Scientist: The target is the bacterial hydrogenase assembly chaperone HypC/HupF: MCVAIPGQIIEILGEESLVKFGGIKKLINTSLVEDLNVGDYVLVHVGCAIDKLEKEEAEATLEIFYELLKN

The starting minibinder is: SEAQIARNTRDFVENAPPERVVMLAKIIVKDLPFADHSPDAQRLTRELRELLDEVRRTGDVPGVARKIAKAVLDNLPVVARFMQGVKPALNQ

Folding the sequences together gives this model.
């Protein structure tokens, strides 16, 4: 099961971008999403950005994820 | 466990502010189609998309949030499986 999670763009490198997920950074294919800038948030599925998120939306998404997954 | 996630999800949709329940629907609509292609997941996704459109059209956040809660509760196994997949993604 492969779900998408929010991450923040740290550096744009052409068709790929360095994206931060919590404490780790991964190189993500961002070529399918237009108008991305450093600091923007993306929803990432299997190494590929599939949507752009507003900051508030990304933060709310993560908050809900943690709340539903709490012990 | 999937059962614990289902309990947390039930508690969430029953007790959270309506705006957060609407936000859960937005998350599911965007993410569930990539994670689960089953007919049940597709039906839930379509239902939640229609409810999100109703919120935009009517502005009745509390009313639509109750409908979203019902849809989630009627499909807890789908939602719990989706959330179980989120757990390892967040820990990587």
């Amino acid at each position: 099961m492969c779900v998408a999670i929010p991450g923040q763009i740290i550096e744009i490198l052409g068709e790929e971008s360095l994206v931060k997920f919590g404490g780790i950074k991964k190189l993500i294919n961002t070529s399918l999403v237009e108008d991305l800038n450093v600091g923007d948030y993306v929803l990432v599925h299997v190494g590929c950005a599939i949507d752009k998120l507003e900051k508030e939306e990304a933060e709310a998404t993560l908050e809900i994820f943690y709340e539903l997954l709490k012990n | 466990s999937e059962a614990q996630i289902a309990r947390n999800t039930r508690d969430f949709v029953e007790n959270a502010p309506p705006e957060r329940v609407v936000m859960l629907a937005k998350i599911i609509v965007k993410d569930l189609p990539f994670a689960d292609h089953s007919p049940d997941a597709q039906r839930l996704t379509r239902e939640l998309r229609e409810l999100l459109d109703e919120v935009r059209r009517t502005g009745d956040v509390p009313g639509v949030a109750r409908k979203i809660a019902k849809a989630v509760l009627d499909n807890l196994p789908v939602v719990a499986r989706f959330m179980q997949g989120v757990k390892p993604a967040l820990n990587q």

Colleague: All structures and effects here come from computation, not from experiment.

Scientist: What happens with F to Y at position 34 and I to V at position 68 of the binder? F34 rests against the target's H45 and I50, while I68 makes no lasting contact.

Colleague: This variant is predicted to bind more tightly and becomes the running best. Y34 keeps the same partners, V68 stays off the interface, and binder D36 now meets target M1. Tyrosine's hydroxyl may suit a partly polar spot beside histidine, but neither replacement is tested alone.

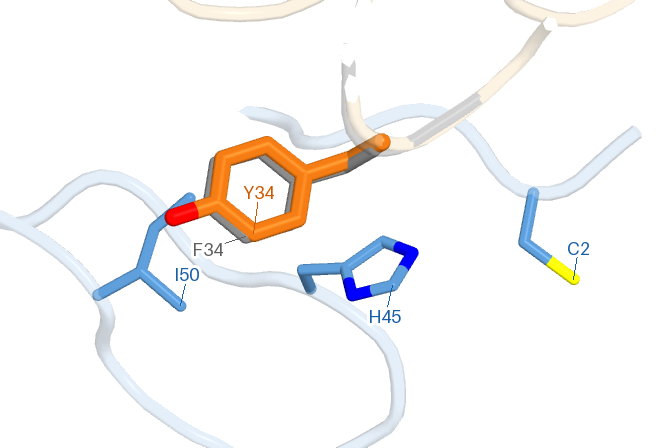
F to Y at binder position 34 near target C2, H45 and I50, with the old side chain gray, the new one orange and the target blue. The close-ups each come from a single predicted structure, whose polar contacts are dashed; the discussion ignores those that don't recur across predictions.

Scientist: How about M to S at position 23 and D to Y at position 36? M23, in helix 2, lies across the target's E57, A60 and I64, and D36 is that loop residue touching M1.

Colleague: The pair comes out behind in the prediction. Y36 still meets M1, but S23 only grazes I64. Serine is probably too short to cover the target's helix, and new contacts from binder K30 and R81 do not compensate.

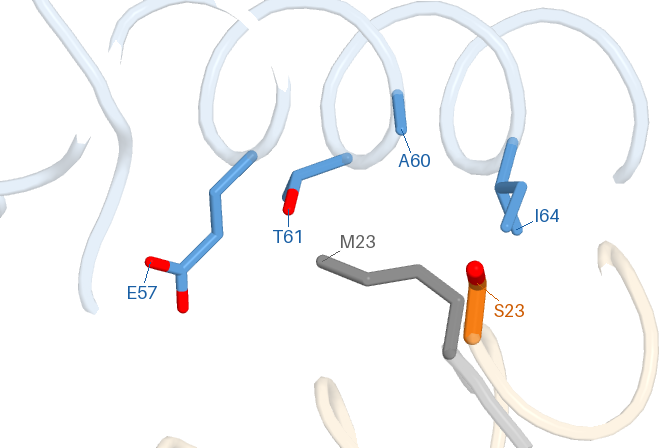
M to S at position 23, beside target E57, A60, T61 and I64.

Scientist: Take Q to E at position 4, R to K at 20, L to I at 24 and A to L at 35. Q4 brushes the target's K70 and N71, R20 its E63 and I64, and L24 its I64 and L68. A35 sits against its M1 and V3.

Colleague: Predicted binding is far weaker. E4 and I24 remain marginal, K20 forms a salt bridge with target E63, and L35 meets C2 and V3. Binder Y34 loses H45 and I50, and M23 loses A60. The larger leucine may push helix 2 away, though the other replacements could contribute.

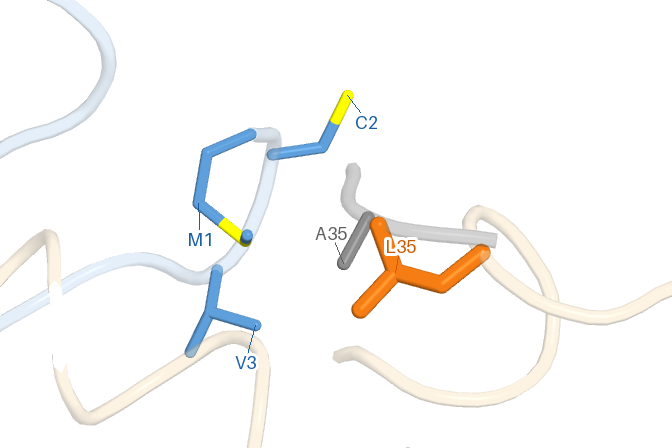
A to L at position 35, with target M1, C2 and V3.

Scientist: And T to I at position 45, in helix 3, with no regular hold on the target?

Colleague: It is predicted to bind more weakly. I45 also stays clear of the target. Binder D31 loses V3 and D36 loses M1, while K30 gains L43. Any effect is presumably indirect, and the contacts do not reveal its cause.

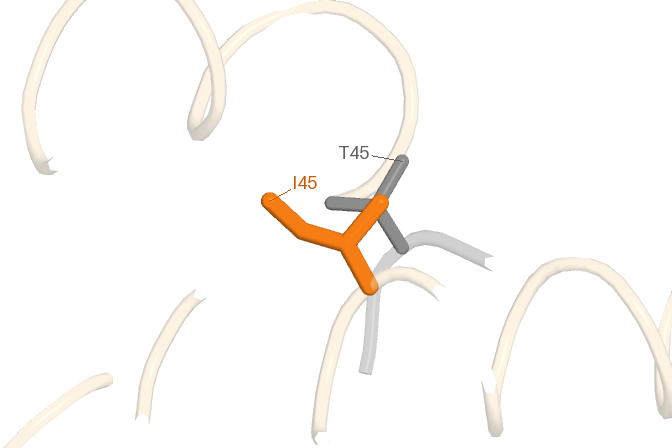
T to I at position 45, with no target residue near enough to draw.

Scientist: What about M to R at position 23, where methionine covers the target's E57, A60 and I64?

Colleague: That falls behind in the prediction. R23 reaches A60 and I64 but forms no salt bridge with E57, and binder D31 loses V3. Together with serine, this suggests the site prefers a long, nonpolar side chain.

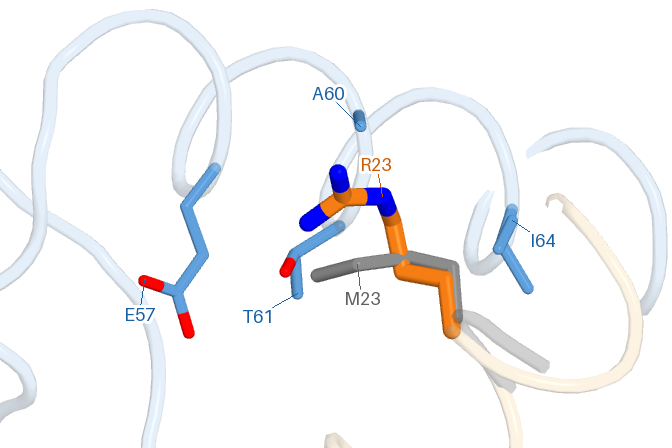
M to R at position 23, facing target E57, A60, T61 and I64.

Scientist: Consider N to D at position 8, R to A at 20, A to D at 35 and V to A at 86. N8 touches target L68 and hydrogen-bonds to the backbone of L68 and K70. R20 skims E63 and I64, A35 meets M1 and V3, and V86, in helix 4, nestles against V3, F65 and L69.

Colleague: The variant comes out far behind, and the prediction cannot place the binder reliably, so new contacts are unknown. Aspartate cannot donate asparagine's hydrogen bonds, D35 brings charge to nonpolar neighbours, and A86 could leave a cavity. Any of these might matter.

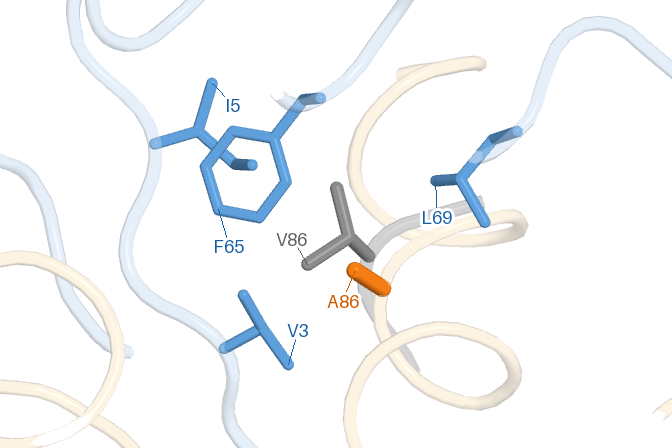
V to A at position 86, among target V3, I5, F65 and L69.

Scientist: Suppose it is A to Y at position 35 and V to M at 86, the residues flanking target V3?

Colleague: Modelled binding is much weaker. Y35 trades M1 and V3 for C2, and M86 gains I5 but gives up L69. Binder M23 also loses A60, and D36 loses M1. Crowding at either position seems plausible.

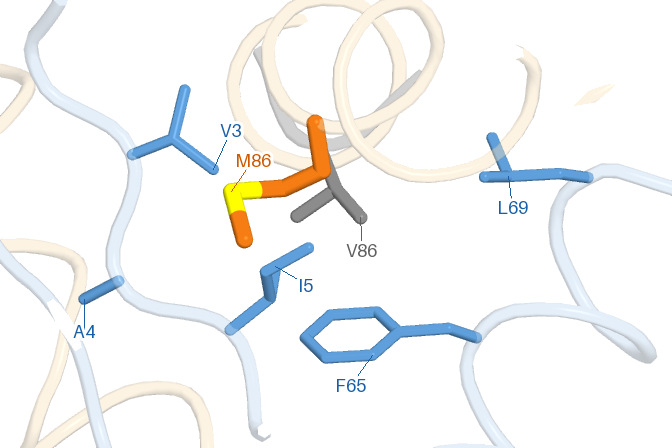
V to M at position 86, with target V3, A4, I5, F65 and L69.

Scientist: What of A to G at position 16, D to L at 31, P to R at 62 and M to L at 83? A16 and P62 lie off the interface. D31 touches the target's V3 and A4 and hydrogen-bonds to the A4 backbone, while M83 contacts its F65, L68 and L69.

Colleague: This is predicted to bind more tightly and is the new running best. L31 leans on target L43 and F65, L83 keeps F65 and L68, and G16 and R62 remain uninvolved. Binder Y34 gains A4, while D36 loses M1. Exchanging a charge for leucine in hydrophobic surroundings may outweigh the lost hydrogen bond, though its share is not isolated.

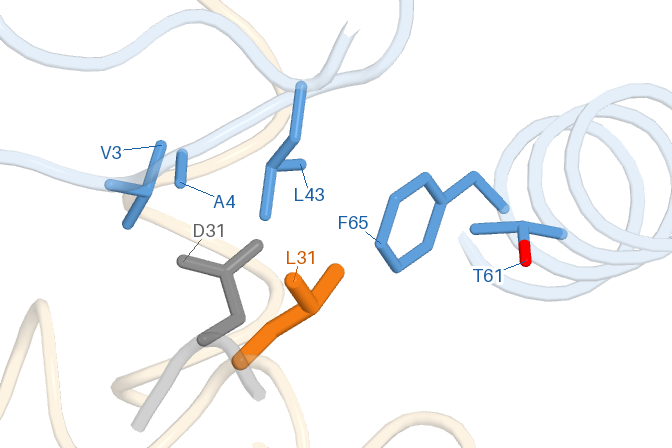
D to L at position 31, near target V3, A4, L43, T61 and F65.

Scientist: Then I to V at position 27 and N to L at 91? I27 presses on the target's T61, I64 and F65, and N91 just grazes its I24.

Colleague: The prediction is about level, so the running best stays. V27 loses I64, and L91 finds Y66. The changes may offset each other, or both may be minor.

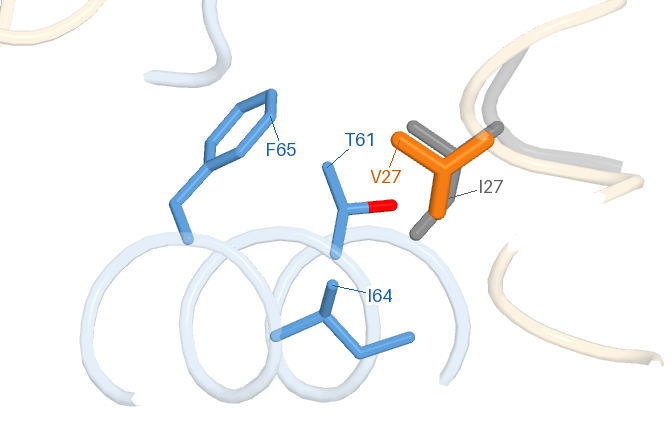
I to V at position 27, against target T61, I64 and F65.

Scientist: And R to A at position 81, which has only slight contact with target M1?

Colleague: Predicted binding is essentially unchanged, and the replacement is not kept. A81 is just as marginal, so the arginine probably contributes little.

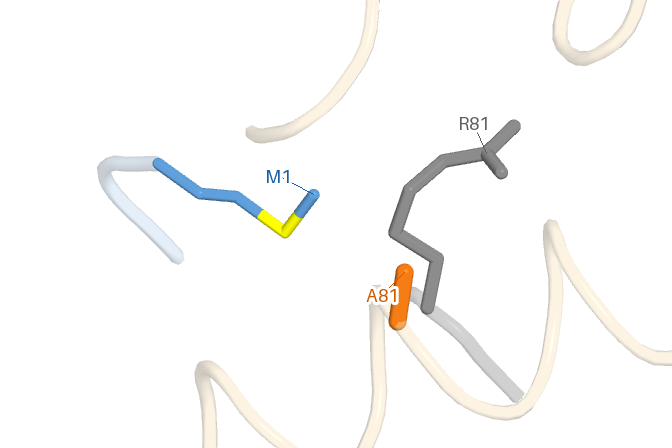
R to A at position 81, near target M1.

Scientist: What does F to W at position 82 do? That helix 4 ring touches the target's V3 and F65.

Colleague: It comes out ahead in the prediction and becomes the running best. W82 keeps F65 and reaches M1 in place of V3, and binder Y34 gains a backbone hydrogen bond to target H45. The broader ring probably spans this nonpolar patch better.

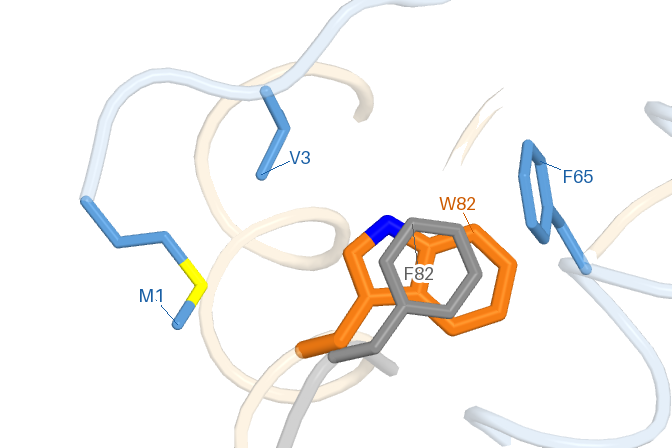
F to W at position 82, with target M1, V3 and F65.

Scientist: How about N to K at position 8 and Q to M at 92? N8 bonds to the target backbone at L68 and K70, and the terminal Q92 rests on target I24.

Colleague: The prediction hardly moves, and neither is kept. K8 still touches L68 and bonds to K70, while M92 shifts to Y66, L69 and K70. Binder V86 gains L69, and K87 hydrogen-bonds to N71. Lysine can apparently do enough of asparagine's job.

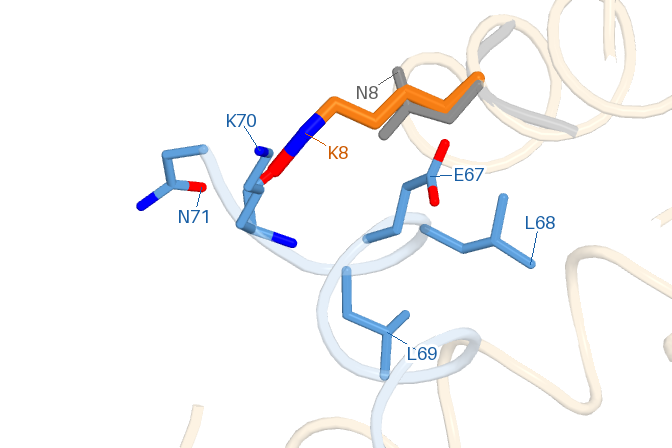
N to K at position 8, along target E67, L68, L69, K70 and N71.

Scientist: What about L to F at position 90 and N to Q at 91? L90 fits among the target's I5, L62, F65 and Y66, and N91 brushes its I24.

Colleague: The variant is predicted to bind more weakly. F90 gains G22 and L69 but loses I5, and Q91 remains peripheral. Despite new contacts elsewhere, binder K30 loses its salt bridge to D51, W82 loses M1 and A89 loses I5. The ring may be too bulky, shifting the binder.

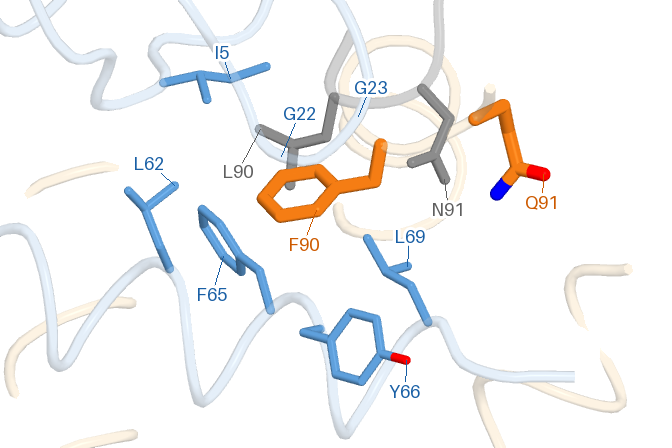
L to F at position 90 and N to Q at 91, near target I5, G22, L62, F65, Y66 and L69.

Scientist: And Q to M at position 92 alone, where glutamine meets target I24?

Colleague: It ties with the running best in the prediction and is set aside. M92 touches Y66 and L69, and the gains at binder V86 and K87 recur. Extra contacts around a probably mobile chain end seem to add little.

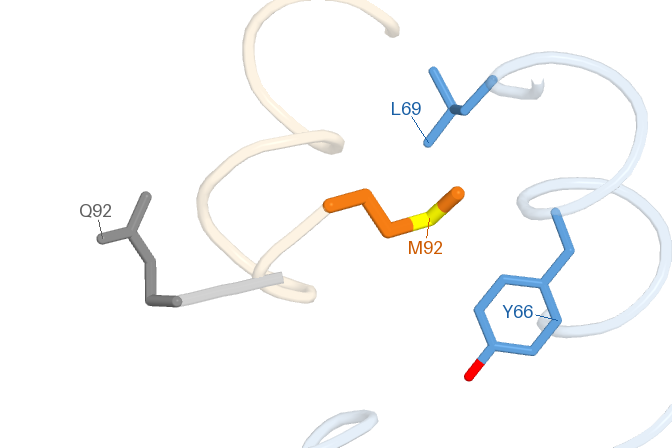
Q to M at position 92 beside target Y66 and L69, with the old binder laid onto the new pose.

Scientist: Take N to K at position 8, F to V at 12, Y to S at 34 and A to R at 35. N8 holds the target's L68 and K70, F12 covers I64, E67 and L68, Y34 engages A4, H45 and I50, and A35 meets M1 and V3.

Colleague: This lands far behind in the prediction. K8 behaves as before and R35 keeps its partners, but V12 retains only L68 and S34 lets go of the target. Binder W82 and L90 also lose contacts. Since K8 was tolerated earlier, the missing rings or the bulky R35 are likelier causes.

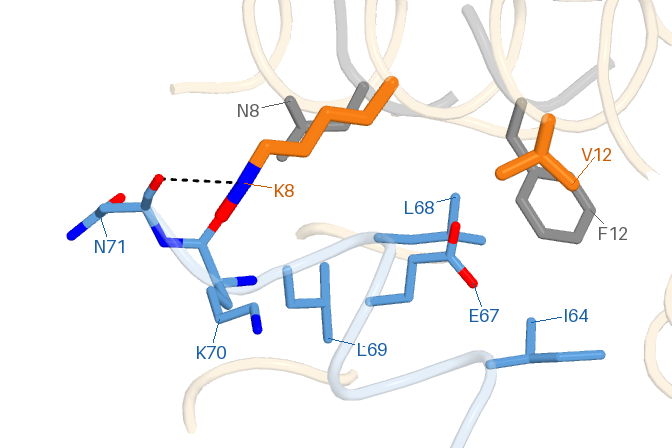
N to K at position 8 and F to V at 12, near target I64, E67, L68 and K70.

Scientist: What about T to I at position 9, which lightly touches target L68?

Colleague: There is no appreciable predicted change, so it is not kept. I9 also only brushes L68, probably too distant for added hydrophobicity to help.

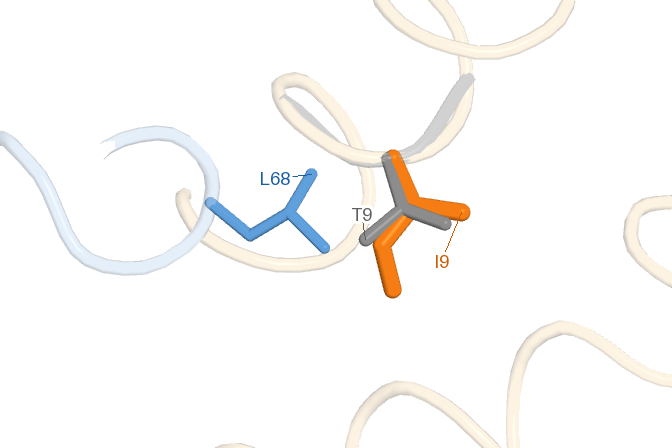
T to I at position 9, near target L68.

Scientist: Which design is best overall?

Colleague: The one carrying G16, L31, Y34, R62, V68, W82 and L83. It is predicted to bind far more tightly than the start, with a confidently modelled interface: SEAQIARNTRDFVENGPPERVVMLAKIIVKLLPYADHSPDAQRLTRELRELLDEVRRTGDVRGVARKVAKAVLDNLPVVARWLQGVKPALNQ

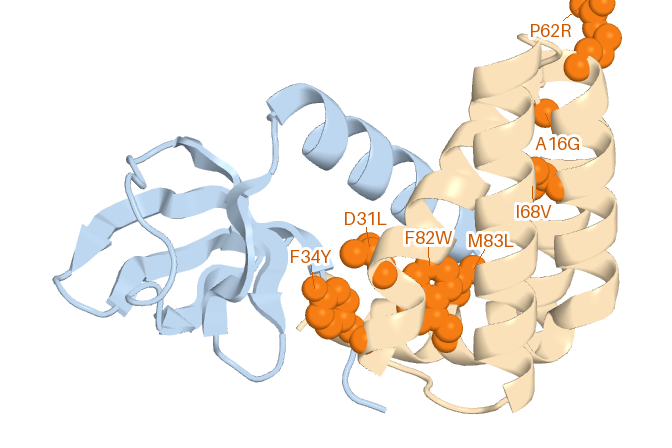
The final complex, with the target pale blue, the binder pale orange and side chains that differ from the start as orange spheres.

Scientist: So what does this target want from a binder?

Colleague: The predictions favor hydrophobic cover around target F65, supplied by binder I27, L31, W82, L83, V86 and L90. Tryptophan at 82 has the clearest individual support. The best design also has aromatic rings at 12 and 34, a long nonpolar residue at 23, a hydrogen-bond donor at 8, and salt bridges from binder R20 to target E67 and binder K30 to target D51 and E57.

They favor keeping alanine at 35, valine at 86 and leucine at 90, although those positions only changed alongside others. Avoid bulk there, serine or arginine at 23, shrinking the rings, and isoleucine at 45. The replacements tried at peripheral positions 9, 81 and 92 offer little predicted gain.